Mutations in a minibinder against a fungal death domain-containing protein

A lone tyrosine stands among the arginines, lysines and aliphatic side chains of this binding site. The target is a death domain-containing protein from Hypocreomycetidae, and its sequence may represent just one domain.

Target: MPPLPVNMREAAQAFSRILTDTNIEHAFIGGFALNLLGSNRETLDIDVEVAMDDANPNELRPHLVQLLREADQRFIISDLKLFFVPKNDQWELRVPIETLVRGMLGLPRRFSILRPGDGSIPILHPGVLILTKMKRSCQYIGSTRPQSVVKFNSDVRDIVYLLHWLQDHGKKIDFISYDAASPERLYEAVRQMRAHWAYRDDSTTVQMLDDVLEKSDKATIMSN

Starting binder, 63 residues: ERELTEEEKERSKRGLPLLEKIFDGGPTDDYTKEDWDLVFTLAAVLIRYFGISPRRILDFIFP

Here is the predicted structure of the unmutated complex.
Amino acid sequence: MPPLPVNMREAAQAFSRILTDTNIEHAFIGGFALNLLGSNRETLDIDVEVAMDDANPNELRPHLVQLLREADQRFIISDLKLFFVPKNDQWELRVPIETLVRGMLGLPRRFSILRPGDGSIPILHPGVLILTKMKRSCQYIGSTRPQSVVKFNSDVRDIVYLLHWLQDHGKKIDFISYDAASPERLYEAVRQMRAHWAYRDDSTTVQMLDDVLEKSDKATIMSN
Amino acid sequence: ERELTEEEKERSKRGLPLLEKIFDGGPTDDYTKEDWDLVFTLAAVLIRYFGISPRRILDFIFP
């Protein structure tokens, strides 16, 4: 398993320490979260979901940025993007960080947390994280746009990794903890992904999915 | 470097449920021109003021 880049781990640890010290709930998501679970996928940036539910959209990020910069000057804004720049001001080692508001843009409204490895970095539990991937990937089924095909294939690889993880750890996909604004649309996303693999005769992936669905969730997906 | 006007803030609030439906894969065939104007206003705010990558938003609008 390739080592997680030191600058990315350092960025996530610094970010998480600051938010923890100021009592702001957060969870890392996306490809970085998969790397922390042991995936060898290439990851160039960090995605993190932050609980700032009561703030106006245009006020959430300036407050968070101010908090980060006051605590650690390695956090920098450049061209409206947040970066972590390691020691010695080496810009080429910068880590882009995308902060996302909990529950916004179809993201989970509740944090179910896993702390892999030494426990210093919280991620969304794989049972919820997998749903964030399926919700996005189902939008690209059948697309012929090259960038959408690349994104779809990347998401499918991540989803299959998470299916294996859930199976290996005796865990299930967790619709309840996702607390989606539209639970029916979330079930539909999973239904669409299952149908995609069924049409491709990928019985192995279909079986892995069925094995990690709770009985009631499987019944919902199979009923129309 | 400018702050959002009160009108831009209000339009962003109105656009949020419309954009969230898009991200949930909901139907948009009943969106009016005003609805789309609100969606694009919010998308611009998220990209410019929140630093959210355009790809994260625009790929869902134009799948």
């Amino acid at each position: 398993m390739p080592p997680l880049p030191v600058n990315m781990r350092e960025a996530a640890q610094a970010f998480s320490r600051i938010l923890t010290d100021t009592n702001i709930e957060h969870a890392f998501i996306g490809g970085f979260a998969l790397n922390l679970l042991g995936s060898n996928r290439e990851t160039l940036d960090i995605d993190v979901e932050v609980a700032m539910d009561d703030a106006n959209p245009n006020e959430l990020r300036p407050h968070l940025v101010q908090l980060l910069r006051e605590a650690d000057q390695r956090f920098i804004i450049s061209d409206l993007k947040l970066f972590f720049v390691p020691k010695n001001d080496q810009w080429e080692l910068r880590v882009p960080i995308e902060t996302l508001v909990r529950g916004m843009l179809g993201l989970p409204r509740r944090f179910s947390i896993l702390r892999p490895g030494d426990g210093s970095i919280p991620i969304l539990h794989p049972g919820v994280l997998i749903l964030t991937k399926m919700k996005r990937s189902c939008q690209y089924i059948g697309s012929t746009r090259p960038q959408s095909v690349v994104k779809f294939n990347s998401d499918v690889r991540d989803i299959v990794y998470l299916l294996h993880w859930l199976q290996d750890h005796g865990k299930k996909i967790d619709f309840i903890s996702y607390d989606a604004a539209s639970p029916e649309r979330l079930y539909e996303a999973v239904r669409q992904m299952r149908a995609h693999w069924a049409y491709r005769d990928d019985s192995t992936t279909v079986q892995m999915l069925d094995d990690v669905l709770e009985k009631s969730d499987k019944a919902t997906i199979m009923s129309n | 470097e400018r702050e959002l006007t009160e009108e831009e803030k209000e339009r962003s609030k109105r656009g949020l449920p419309l954009l969230e439906k898009i991200f949930d894969g909901g139907p948009t065939d009943d969106y009016t021109k005003e609805d789309w104007d609100l969606v694009f206003t919010l998308a611009a705010v998220l990209i410019r003021y929140f630093g959210i990558s355009p790809r994260r938003i625009l790929d869902f609008i134009f799948p």

All structures are computed, and computation rather than measurement decides whether a mutation strengthens, weakens or maintains binding.

In the starting model, binder Phe23 rests on target Leu105, binder Phe60 lies against target Arg136 and Gln139, and binder Arg56 forms salt bridges with target Asp47 and Glu98. This design is the first lead, and each mutant is built on and compared with the current lead.

Mutant 1. L4Y is predicted to be neutral. Leu4, in the binder's opening loop, lies against target Asn58. Tyrosine keeps that contact and adds a hydrogen bond to the same residue, perhaps worth little because water competes for both partners. The mutation is not kept.

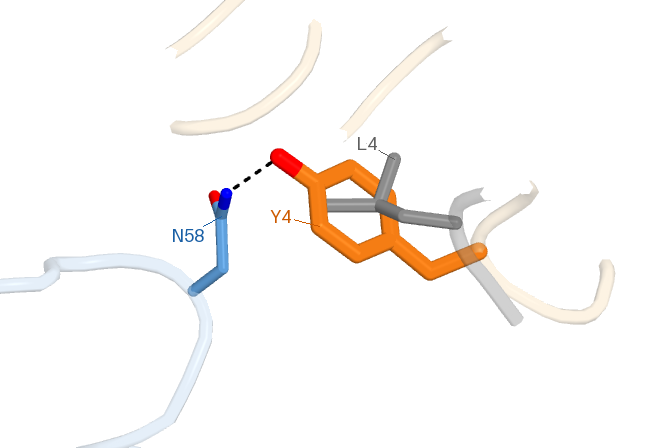
L4Y beside target Asn58, with the old side chain gray, the new one orange and target residues blue. Each close-up shows one of several predicted models, with close polar atoms joined by dashes; the text goes by what most predictions agree on, which may be fewer bonds.

Mutant 2. L4F with G51L is predicted to be deleterious. Binder Gly51, in a loop, only grazes target Arg61, Leu80, Lys81 and Glu98, and the mutant cannot be placed reliably on the target. Since position 4 tolerates tyrosine, crowding at 51 is the likelier cause, though this pair does not isolate it. Both mutations are dropped.

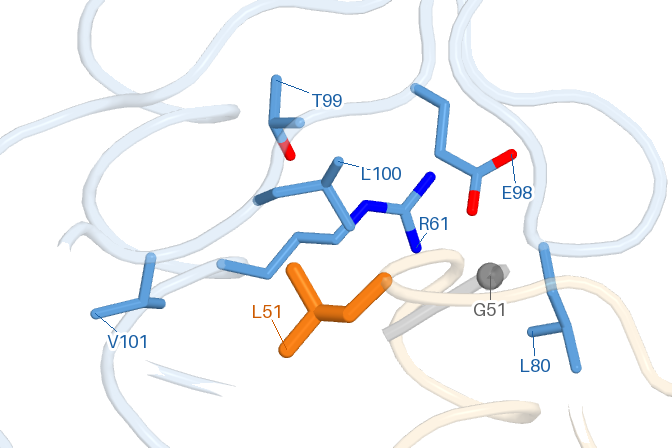
G51L, overlaid on the earlier design's pose, with target Arg61, Leu80, Glu98 and Leu100.

Mutant 3. The prediction for S53R with F62N is neutral. Both binder loop positions keep their backbone hydrogen bonds, 53 to target Glu98 and 62 to target Arg145. Arg53 adds salt bridges to target Asp45, Asp47 and Glu98, but the cost of stripping water from these charges may cancel the gain. The current lead stands.

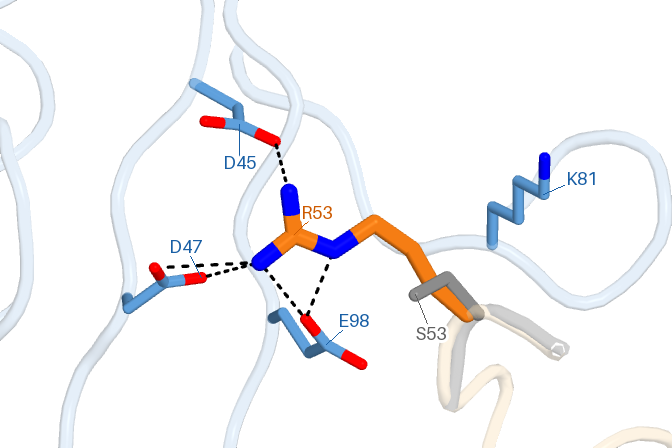
S53R with target Asp45, Asp47, Lys81 and Glu98.

Mutant 4. G51E is predicted to be deleterious and is set aside. No dependable bound structure emerges, so the new contacts are unknown. Taken with the leucine mutant, this suggests that the binder loop needs glycine's small size or backbone freedom.

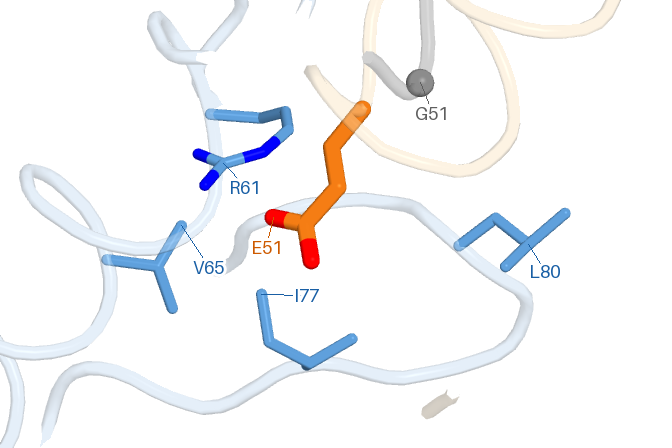
G51E with target Arg61, Val65, Ile77 and Leu80.

Mutant 5. D59M is predicted to be strongly beneficial. Asp59, in the binder's third helix, hardly reaches target Tyr140. Methionine lies against that ring and against target Gln147 and Lys151, probably because a long, flexible, nonpolar chain can cover both an aromatic face and the carbon stems of polar residues. Elsewhere, binder Phe60 gains a contact with target Leu105 as binder Leu19 loses one. This mutant becomes the current lead.

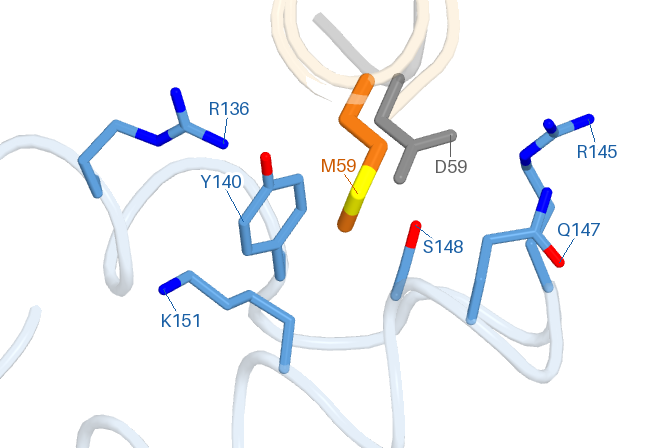
D59M with target Arg136, Tyr140, Arg145, Gln147, Ser148 and Lys151.

Mutant 6. F60D is predicted to be severely deleterious. Phe60, also in the binder's third helix, sits against target Leu105 and Arg136, whereas the aspartate mutant yields no trustworthy complex. A short, charged group may be costly to bury beside leucine, even with an arginine nearby. The mutation is discarded.

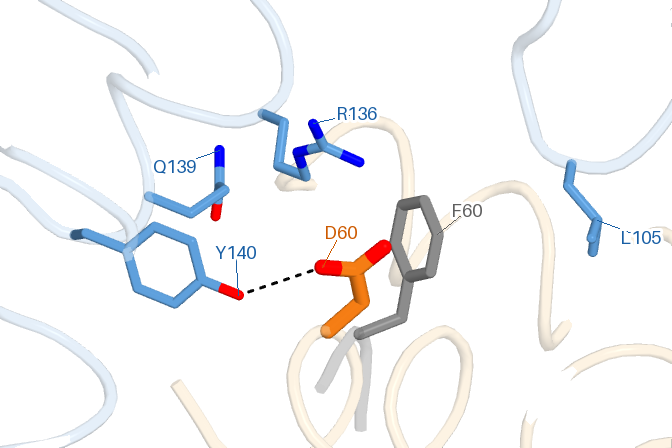
F60D with target Leu105, Arg136, Gln139 and Tyr140.

Mutant 7. Together, K21Q and F60W are predicted to be strongly deleterious. Binder Trp60 still touches target Leu105 but no longer Arg136, and position 21, in the binder's first helix, loses its faint contact with target Arg185. Binder Phe23 also comes off target Leu105, and binder Arg56 off target Leu100. The larger ring may displace its neighbours, but the two mutations cannot be judged separately. Neither is kept.

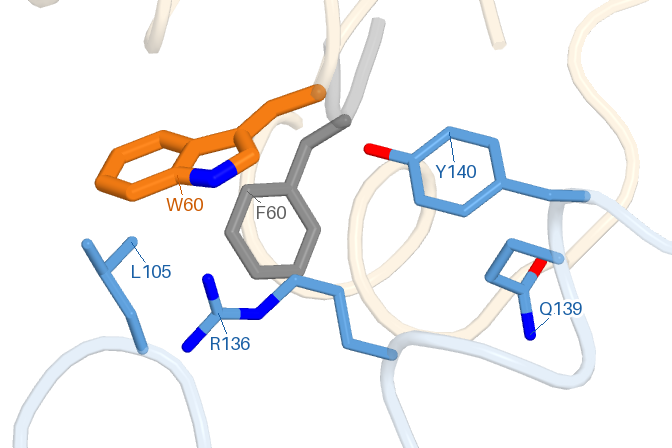
F60W with target Leu105, Arg136, Gln139 and Tyr140.

Mutant 8. F50Q with F60Q is predicted to be beneficial. Phe50, in the binder's second helix, contacts target Pro57, Leu60, Val101 and Met104. Gln50 instead hydrogen-bonds to the backbone of target Pro57, lies against target Arg61 and bonds to it through its own backbone. Binder Gln60 trades packing on target Leu105 and Arg136 for a hydrogen bond to Tyr140, while binder Glu20 gains contacts with target Met104 and the Leu105 backbone. Uncharged amides plausibly suit these partly polar surroundings, although neither mutation can be credited alone. Both enter the current lead.

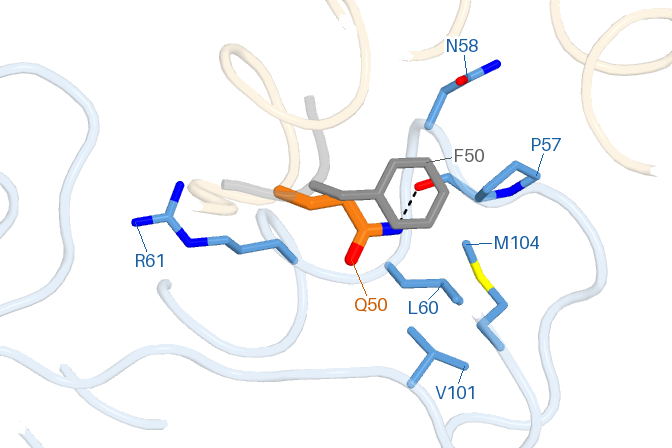
F50Q with target Pro57, Asn58, Leu60, Arg61, Val101 and Met104.

Mutant 9. For K9R with L46P, the predicted effect is strongly deleterious. In the binder's first helix, arginine preserves Lys9's salt bridge to target Glu59. Binder Leu46 only skims target Pro57, Met104 and Leu105, while proline there meets target Leu80. Proline lacks the backbone hydrogen that a helix uses for bonding, so distortion of the second helix is a reasonable, unproven explanation. The pair is rejected.

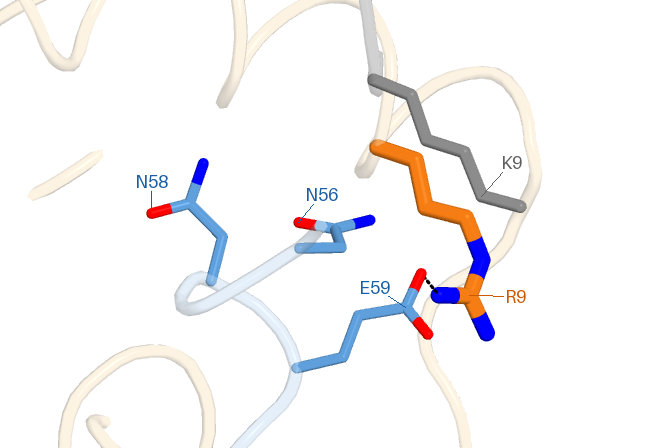
K9R with target Asn56, Asn58 and Glu59.

Mutant 10. F23L is predicted to be highly deleterious. At this first-helix position of the binder, leucine still touches target Leu105 and adds a backbone hydrogen bond to target Gln139. However, binder Glu20 loses its contacts with target Met104 and Gly106, and binder Gln60 its bond to target Tyr140. The phenyl ring may set the spacing that those contacts need, and Phe23 stays.

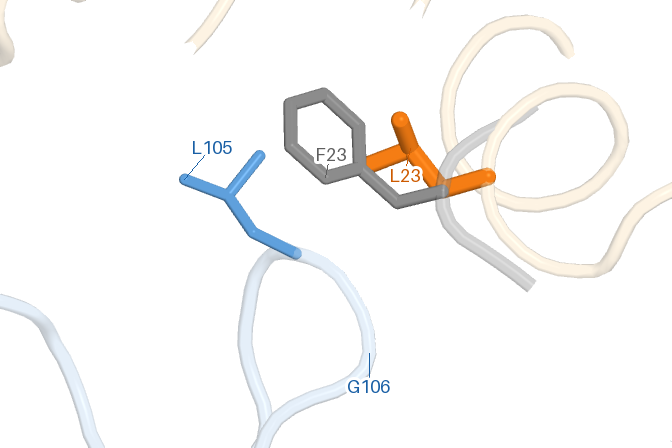
F23L with target Leu105 and Gly106.

Mutant 11. I52H is predicted to be deleterious and goes no further. Both residues in this binder loop rest on target Leu100, and no contact is lost, so the contacts do not explain the result. A polar imidazole may simply be a poorer partner for leucine.

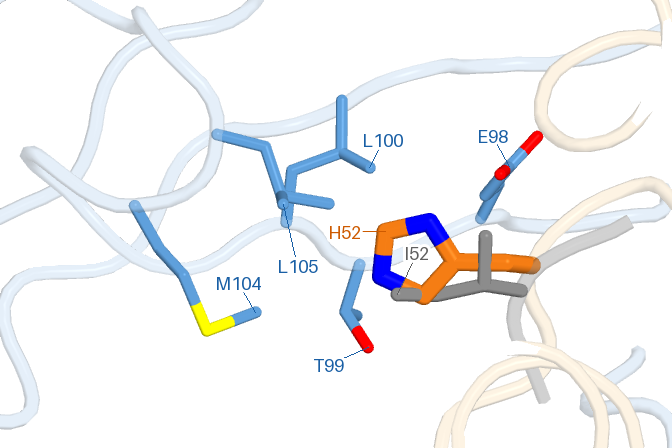
I52H with target Glu98, Thr99, Leu100, Met104 and Leu105.

Mutant 12. K9I has a neutral predicted effect. Binder position 9 exchanges its salt bridge with target Glu59 for packing against target Asn58, which binder Leu4 no longer touches. The salt bridge therefore seems replaceable. The current lead keeps lysine.

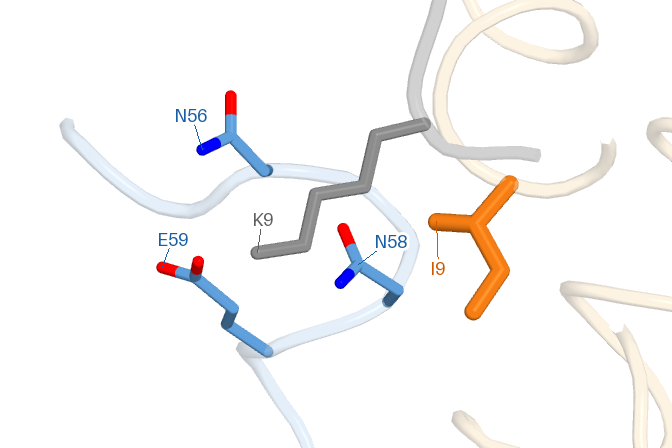
K9I with target Asn56, Asn58 and Glu59.

Mutant 13. F23V is predicted to be deleterious. Like leucine, valine retains the contact with target Leu105 and gains a backbone bond to target Gln139. Binder Glu20 loses its hold on target Met104 and on the backbones of Leu105 and Gly106. Both smaller side chains thus disturb the same neighbour, supporting a positioning role for the ring. Phe23 is retained.

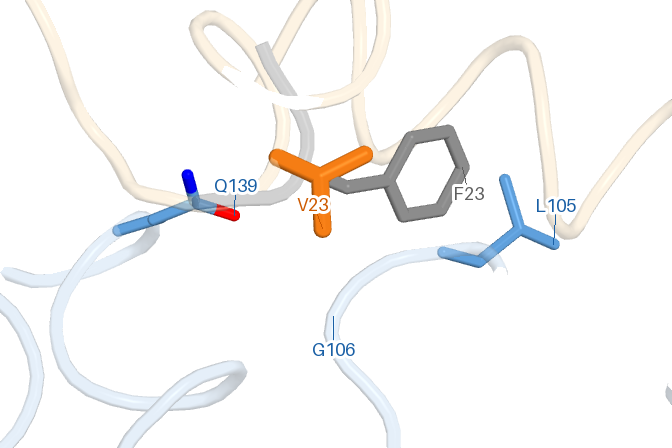
F23V with target Leu105, Gly106 and Gln139.

Mutant 14. P27D is predicted to be neutral. Pro27, in a binder loop, just brushes target Arg185, and aspartate finds no lasting partner. Placing an acid near an arginine does not ensure a salt bridge. The current lead is unchanged.

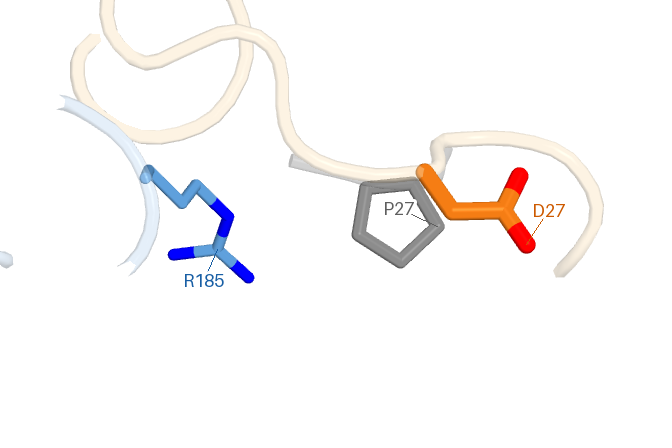
P27D with target Arg185.

Mutant 15. Combining G26V and L42H is predicted to be beneficial. Binder Gly26 scarcely meets target Arg185, whereas valine lies against it, and the backbones of binder Asp24 and Gly25 gain hydrogen bonds to it. Position 42, in the binder's second helix, has no stable target contact before or after. A better-seated loop is the simplest reading, though an indirect effect of His42 remains possible. Both mutations are carried forward.

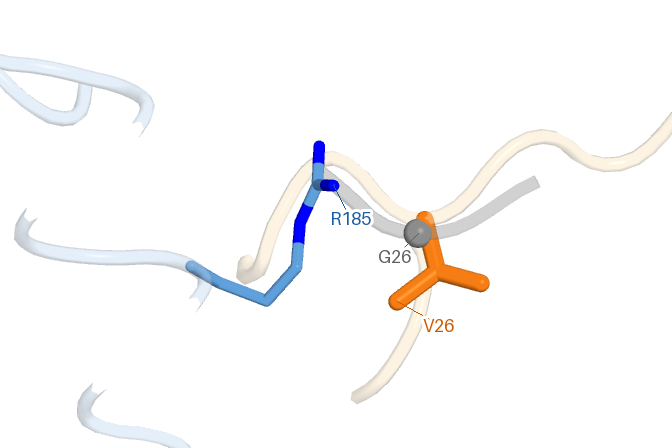
G26V with target Arg185.

The best design overall carries G26V, L42H, F50Q, D59M and F60Q. It is predicted to bind far better than the start, and its interface is modelled with confidence.

Final binder: ERELTEEEKERSKRGLPLLEKIFDGVPTDDYTKEDWDLVFTHAAVLIRYQGISPRRILMQIFP

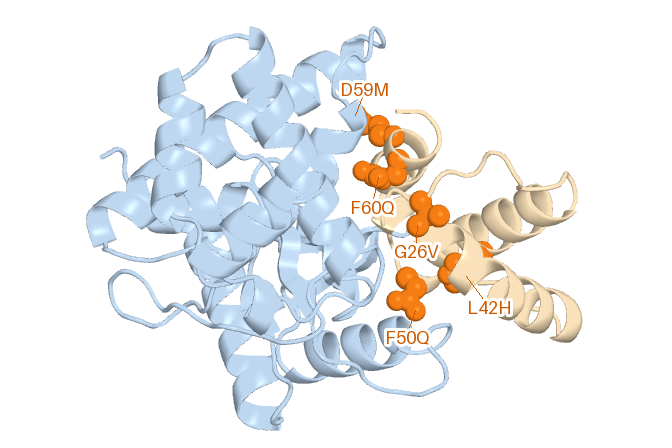
The final complex, with the target pale blue, the binder pale orange and side chains that differ from the start as orange spheres.

Around target Tyr140, the predictions favor a long nonpolar side chain at binder position 59, the clearest single gain. Against target Leu105 they favor phenylalanine at binder position 23, with binder Glu20 engaging the same target loop. They also favor glutamines at binder positions 50 and 60, as a pair, bonding to target Pro57 and Tyr140, and binder Val26 against target Arg185, tested only alongside His42. Salt bridges from binder Asp24 to target Lys135 and from binder Arg56 to target Asp47 and Glu98 appear in both the starting and final models, but neither is tested by mutation.

The predictions disfavor smaller aliphatic residues at binder position 23, replacement of Gly51, histidine at 52 and aspartate at 60. Tryptophan at 60 and proline at 46 are suspect, on the evidence of double mutants only. Extra polar contacts from binder positions 4 and 53 bring no predicted gain in the mutants tried.